Nanobody variants against an MBL fold metallo-hydrolase

The starting design was a 120-residue nanobody (VHH) that sat against a largely helical patch of an MBL fold metallo-hydrolase from Paenibacillaceae. All complexes described here were modelled, and the binding outcomes are predictions drawn from them.

Target sequence: MQLYAVKFGESPFQSKYVFRDASVNEPMRIPWSYYVARYRGKNILFDVGFRDPPTAEKWGIELIDVEPEVASVVDLSSIDTVFITHSHFDHIDNIDRFPGAQIIIGHDEYEHALQNASLSVRERLLQSNVLTVKEAELFLDTFRFEVVGGHTVGSSVVYFQHDGANYAITGDECYVAENLTARRPIGVFFNTEKNEAFLKKAHGIGVIPLPFHDSGIFQTYKKVTENMVQII

Starting nanobody: EVQLVESGGGLVQAGGSLRLSCAASGFTVSTNLMTWYRQAPGKEREWVAAILEEDLKVYADSVKGRFTISRDNSKNTVYLQMNSLKPEDTAVYYCNVLVRRSRGTRESYWGQGTQVTVSS

Modelled complex:
């Protein structure tokens, strides 16, 4: 397995959105990221980012054109599988770029996205190569896609094991690793109790979190390009 | 054998109404994703409305509030009620189903289409 984190943007952010228990709202700076894997001859994405400049301006996101960097490790024209953790714009909005990939998304999140997502996302989700997961399902004998429903109605995580270690690609069930390692619930949620239950379970089994907004990912793992690190 | 037969198309003046029908056989409409698409001359096929197994109904922005998708399980038929029709709605309308097979795979089937023409 080869696994990479990709930083496609940076922005200011507020600690109250990261931690529900933040007593002081402190400014911070976060990456905007997704994950890419090569595994058993398959090219796999975990979320897909977005590209809309008006949306980036609205959120204060400095977008980075990461496509040349990602293309150095994977053939983007031959993505086999896209796991979608949830349907917020920064995770799902580029899904139309992968018409040949099998999309995997939580069932309640799928229904939510068909009502609320952009037109291009809704059109893509109506295609035959979209599979919905109600609770949990195993893919490629390795990736356990599990619906949590904390951050959004069908927000999901992907568990896998590598070299005896348990990992979770968390979407926004963790904004940062500290959400899991210190069991601090996220500040933006649909159902905080479901987020808390996920954090308790994952902490109890020693999961290594792979969140989508943690600068520590890009500081800890081996740099392979300016905006990419190798996790595995 | 999966079959879809559209009917109810025709010529109508702007502001008028039509009801399209999609009669289905070889699968159950209540347990599969049913979608209406349309294709105007020289344009790509675009989705219009969809109905999911739990009666969740979703619409393209261009038709929301004017069109209503529904189904009659006793007749195994899906409908598209089209109100306040505009010349821009002129197209061939197609019924589509994603039939769920074993292990979660889905297969796409299309009807032959029905022409809707909206005159100004």

Residues are numbered sequentially along each chain, not by an antibody scheme. The binder's CDR2 laid L52 against target Y110 and L114, L56 against E111 and Q115, and V58 against L114 and Q115. Framework W47 covered target L119, R122, E123 and L126. Target R122 also made a salt bridge with binder D61 and a hydrogen bond with the backbone of binder Y59. L33 of CDR1 rested on target L126, and L98 of CDR3 on target S128. Each mutant was made from, and compared with, the best design so far, called the parent sequence.

1. E54->T, in CDR2, was predicted to improve binding. The glutamate had made no lasting contact, whereas the threonine lay against target E111 and hydrogen-bonded to it, although binder V58 lost touch with target Q115. A short hydroxyl side chain probably suited this acidic neighbour better than another carboxylate. The mutant became the parent sequence.

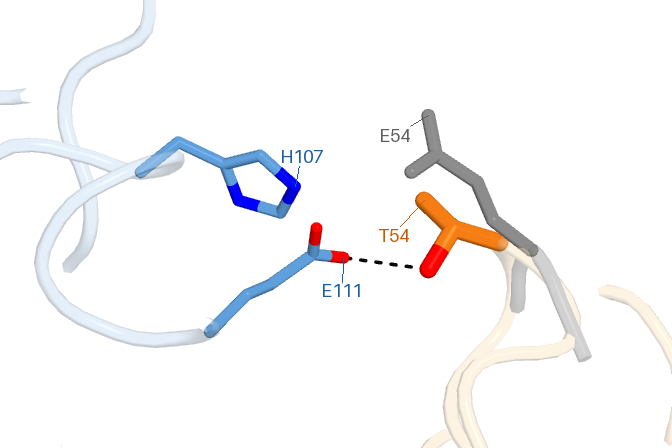
E54->T beside target H107 and E111, with the old side chain gray, the new one orange and target residues blue. Dashes in these pictures mark polar contacts in a single prediction; only those that persist from model to model count as bonds in the text.

2. With A50->F/V58->W, both in CDR2, predicted binding was much weaker. In the parent sequence, A50 only grazed target L126, and V58 leaned on target L114. The mutant could not be placed reliably on the target. The aromatic rings may have been too bulky to fit against the helices, but neither could be blamed individually.

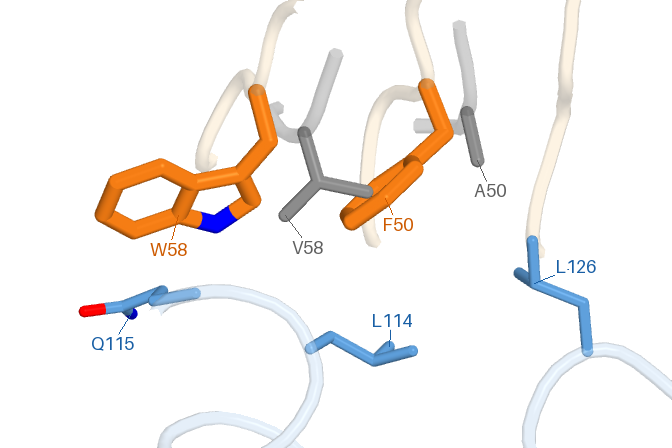
A50->F/V58->W with target L114, Q115 and L126.

3. L33->Y/L56->E, in CDR1 and CDR2, was predicted to impair binding severely. Binder L33 had rested on target L126, and L56 on target E111 and Q115, but no dependable complex emerged for the mutant. A carboxylate beside E111 could have been repelled, and the tyrosine could have crowded L126.

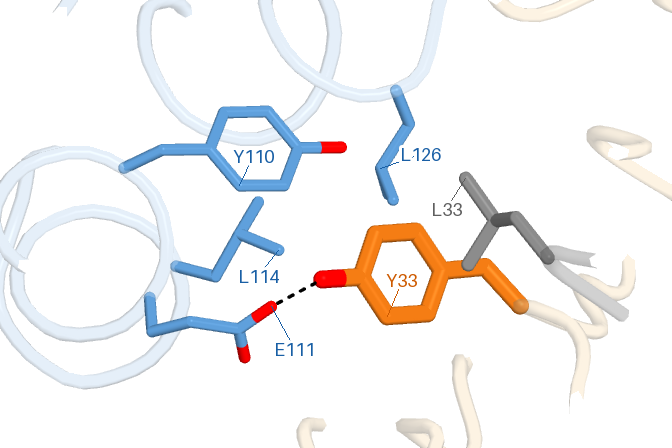
L33->Y with target Y110, E111, L114 and L126.

4. The mutant L52->F/R106->F, spanning CDR2 and CDR3, was predicted to bind far more weakly. Binder L52 had nestled among target Y110, E111 and L114, while R106 brushed target Y110, S128 and V130. The mutant's position was uncertain, so a poor fit of either rigid ring was only a possible explanation.

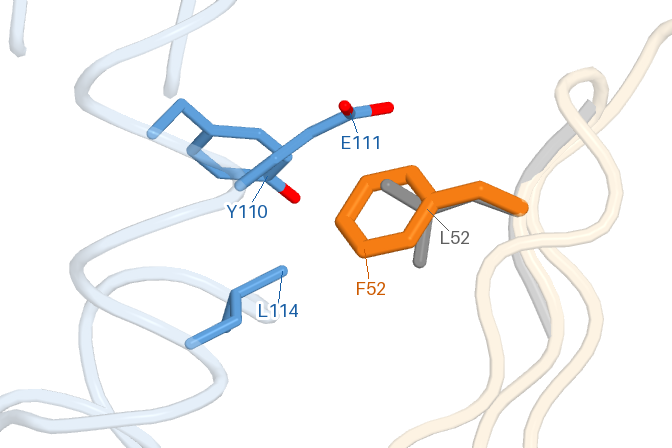
L52->F, laid onto the parent's pose, with target Y110, E111 and L114.

5. L56->G/G104->A, in CDR2 and CDR3, was predicted to be harmful. A104 kept the backbone hydrogen bond to target Q102, but G56 lost the leucine's contact with target E111 and only skimmed Q115. Binder L52 traded target Y110 for Q115, and binder E53 gained hydrogen bonds to target H107 and E111. Meanwhile, target R122 lost its bonds to binder Y59 and D61. This suggested that CDR2 had shifted without its leucine, though the two changes were not tested separately.

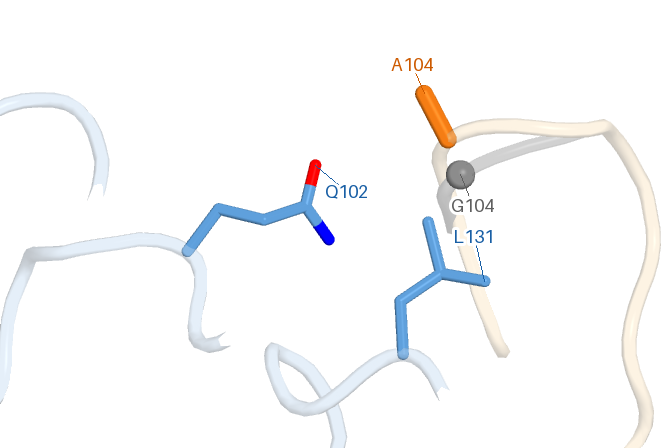
G104->A with target Q102 and L131.

6. R103->K, in CDR3, left predicted binding about the same. The arginine had formed a salt bridge with E137 on a target strand, while the lysine found no regular partner. That bridge apparently added little in this setting, and the parent sequence kept R103.

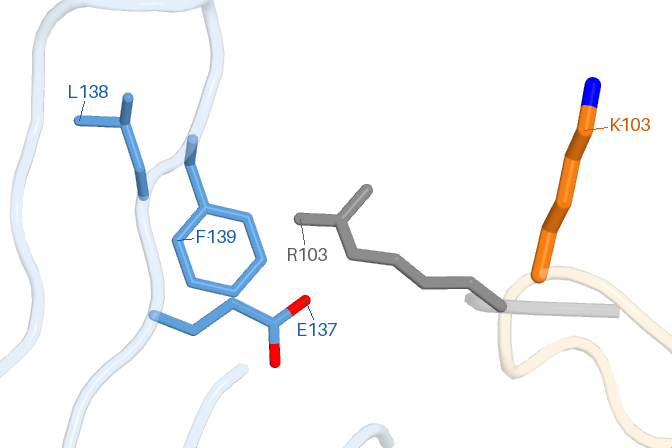
R103->K with target E137, L138 and F139.

7. V58->A, in CDR2, gave a mutant predicted to bind more tightly. The alanine still touched target L114, as the valine had. In addition, binder A50 settled onto target L126, and the backbone of binder K57 hydrogen-bonded to target Q115. The smaller side chain seemed to let CDR2 sit closer to the helices, and the change was carried forward.

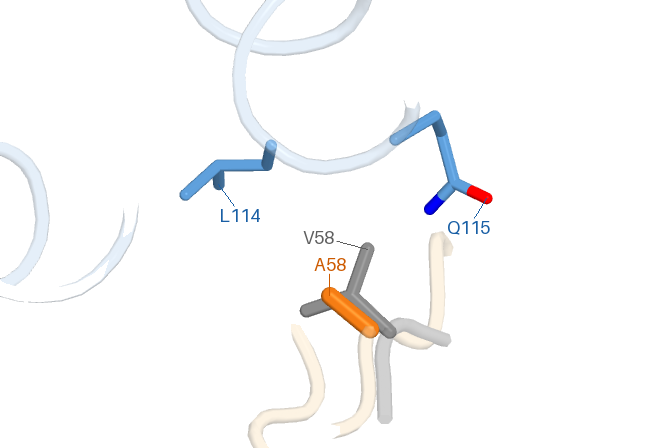
V58->A with target L114 and Q115.

8. Predicted binding was weaker after A50->V, in CDR2. Both residues contacted target L126, so the contacts alone did not explain the loss. The branched valine may have needed more room than this spot offered.

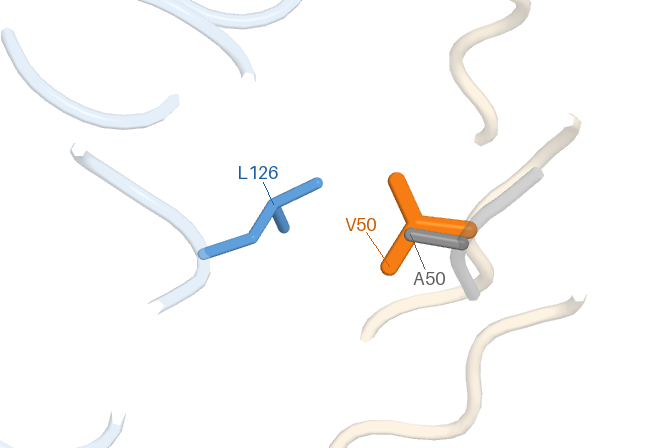
A50->V with target L126.

9. L56->V/R106->H, in CDR2 and CDR3, was predicted to be very harmful. V56 met target E111 and Q115, as the leucine had. H106 stayed against target S128 but hydrogen-bonded to its backbone, whereas the arginine had reached the backbone of target V130. Both new side chains were shorter, and lost reach at either position might have mattered.

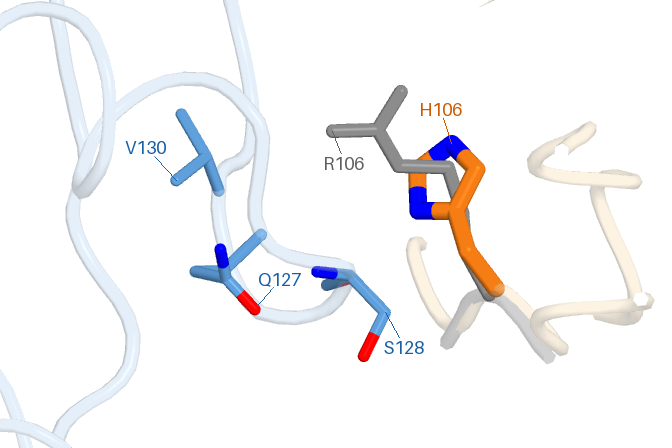
R106->H with target Q127, S128 and V130.

10. R100->M/R106->Y, both in CDR3, was predicted to impair binding greatly. R100 had no persistent target partner, while R106 had lain along target S128 and bonded to the V130 backbone. No reliable binding geometry was found for the mutant. The old contacts made the tyrosine the likelier cause, but each change also removed a positive charge.

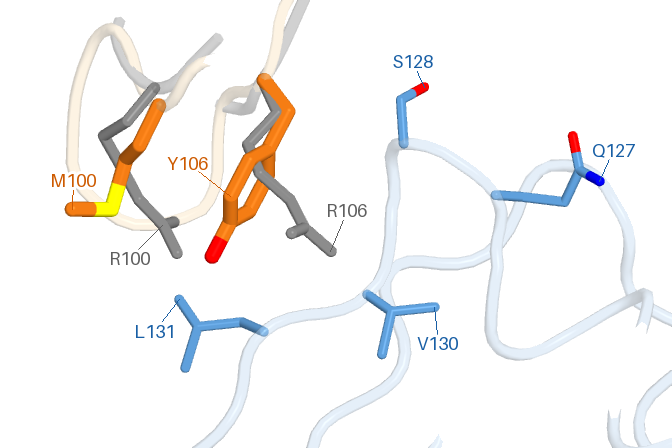
R100->M/R106->Y with target Q127, S128, V130 and L131.

11. For T35->W/L56->S, in CDR1 and CDR2, predicted binding was far weaker. T35 had made only glancing contact with target L126, and L56 had covered target E111 and Q115. The modelled complex was too uncertain to show new contacts. Tryptophan may have crowded L126, serine may have left the helix poorly covered, or both.

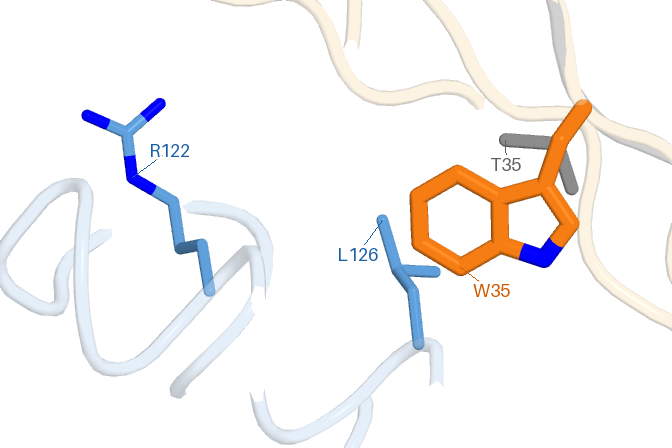
T35->W, laid onto the parent's pose, with target R122 and L126.

12. The CDR2 mutant L56->K was predicted to bind much more weakly. A lysine near target E111 might have offered a salt bridge, yet the mutant had no convincing placement. The leucine's value presumably lay in its branched, nonpolar surface against target E111 and Q115, which an opposite charge did not replace.

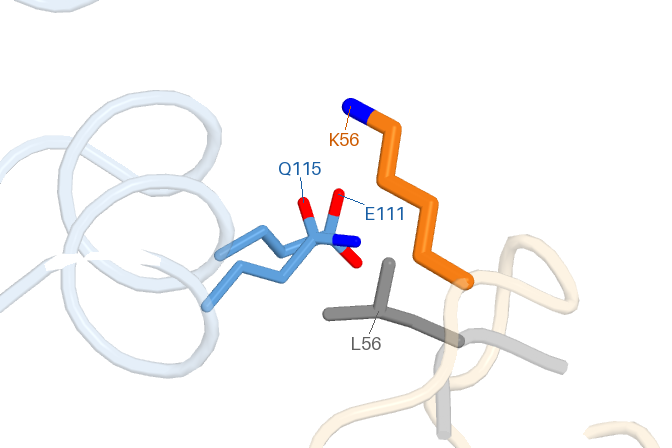
L56->K with target E111 and Q115.

13. R106->K/S108->P, both in CDR3, was predicted to be helpful. Like the arginine, K106 lay along target S128 and hydrogen-bonded to the V130 backbone. Neither serine nor proline at 108 engaged the target consistently, but binder R103 gained contact with target L131. Proline may have stiffened the loop, or lysine may have fitted better. Both changes entered the parent sequence, their separate contributions unknown.

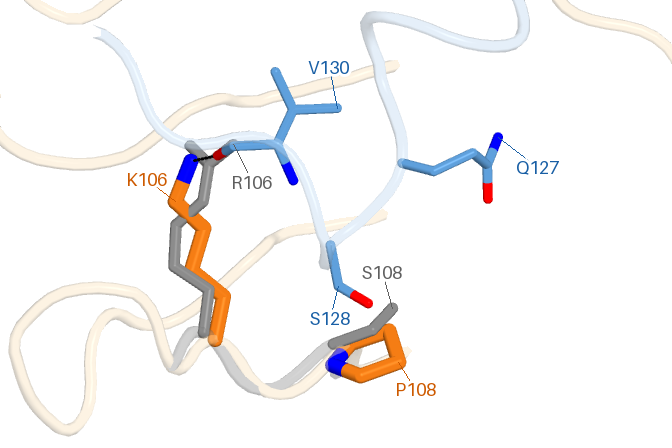
R106->K/S108->P with target Q127, S128 and V130.

14. L52->N, in CDR2, made predicted binding much weaker. The leucine had sat among target Y110, E111 and L114, and without it the binder could not be positioned with confidence. Asparagine is similar in size but polar, so it probably made a poor partner for the target's tyrosine ring and leucine.

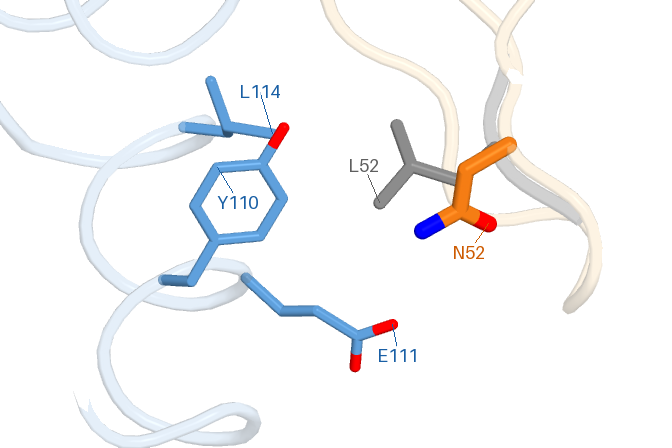
L52->N, laid onto the parent's pose, with target Y110, E111 and L114.

15. L56->Y, in CDR2, was predicted to impair binding sharply. The tyrosine touched target E111 and hydrogen-bonded to its backbone, but gave up the leucine's contact with Q115. Binder K57 also lost its backbone bond to target Q115, while binder W47 and A50 came away from target L119 and L126, respectively. The larger ring seemed to gain a local bond at the expense of the wider fit.

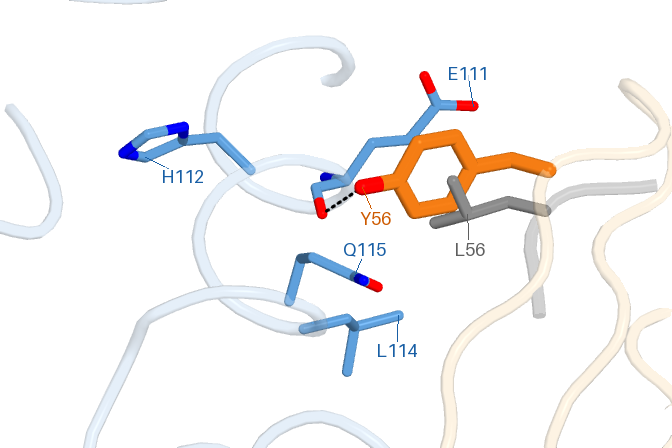
L56->Y with target E111, H112, L114 and Q115.

The best design overall was mutant 13, which carried E54->T/V58->A/R106->K/S108->P. It was predicted to bind far more tightly than the starting design, and its interface was modelled with confidence.

Final nanobody: EVQLVESGGGLVQAGGSLRLSCAASGFTVSTNLMTWYRQAPGKEREWVAAILETDLKAYADSVKGRFTISRDNSKNTVYLQMNSLKPEDTAVYYCNVLVRRSRGTKEPYWGQGTQVTVSS

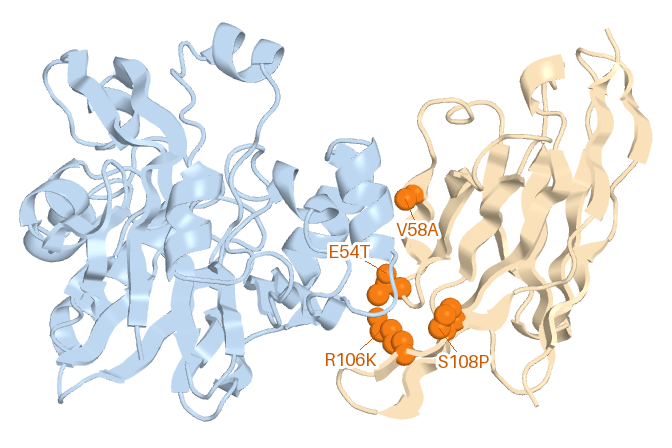
The whole final complex, with the target pale blue, the binder pale orange and the side chains that differ from the start as orange spheres.

Against this target, the predictions favor a close, largely nonpolar fit to the helices. Binder L52 belongs against target Y110 and L114, and binder L56 against target E111 and Q115. They also favor threonine at binder 54, bonded to target E111, and small alanines at binder 50 and 58. Binder L33, W47, Y59 and D61 hold the patch around target R122 and L126, although the last three were never varied. In CDR3, the favored arrangement is a long, flexible, basic residue at 106 that reaches the target V130 backbone, best seen as lysine together with P108.

The predictions argue against a polar residue such as asparagine at binder 52, lysine or tyrosine at 56, and added bulk at 50. Shorter or acidic residues at 56, and aromatic rings at 33, 35, 52, 58 or 106, also look unfavorable, though that evidence comes only from paired changes.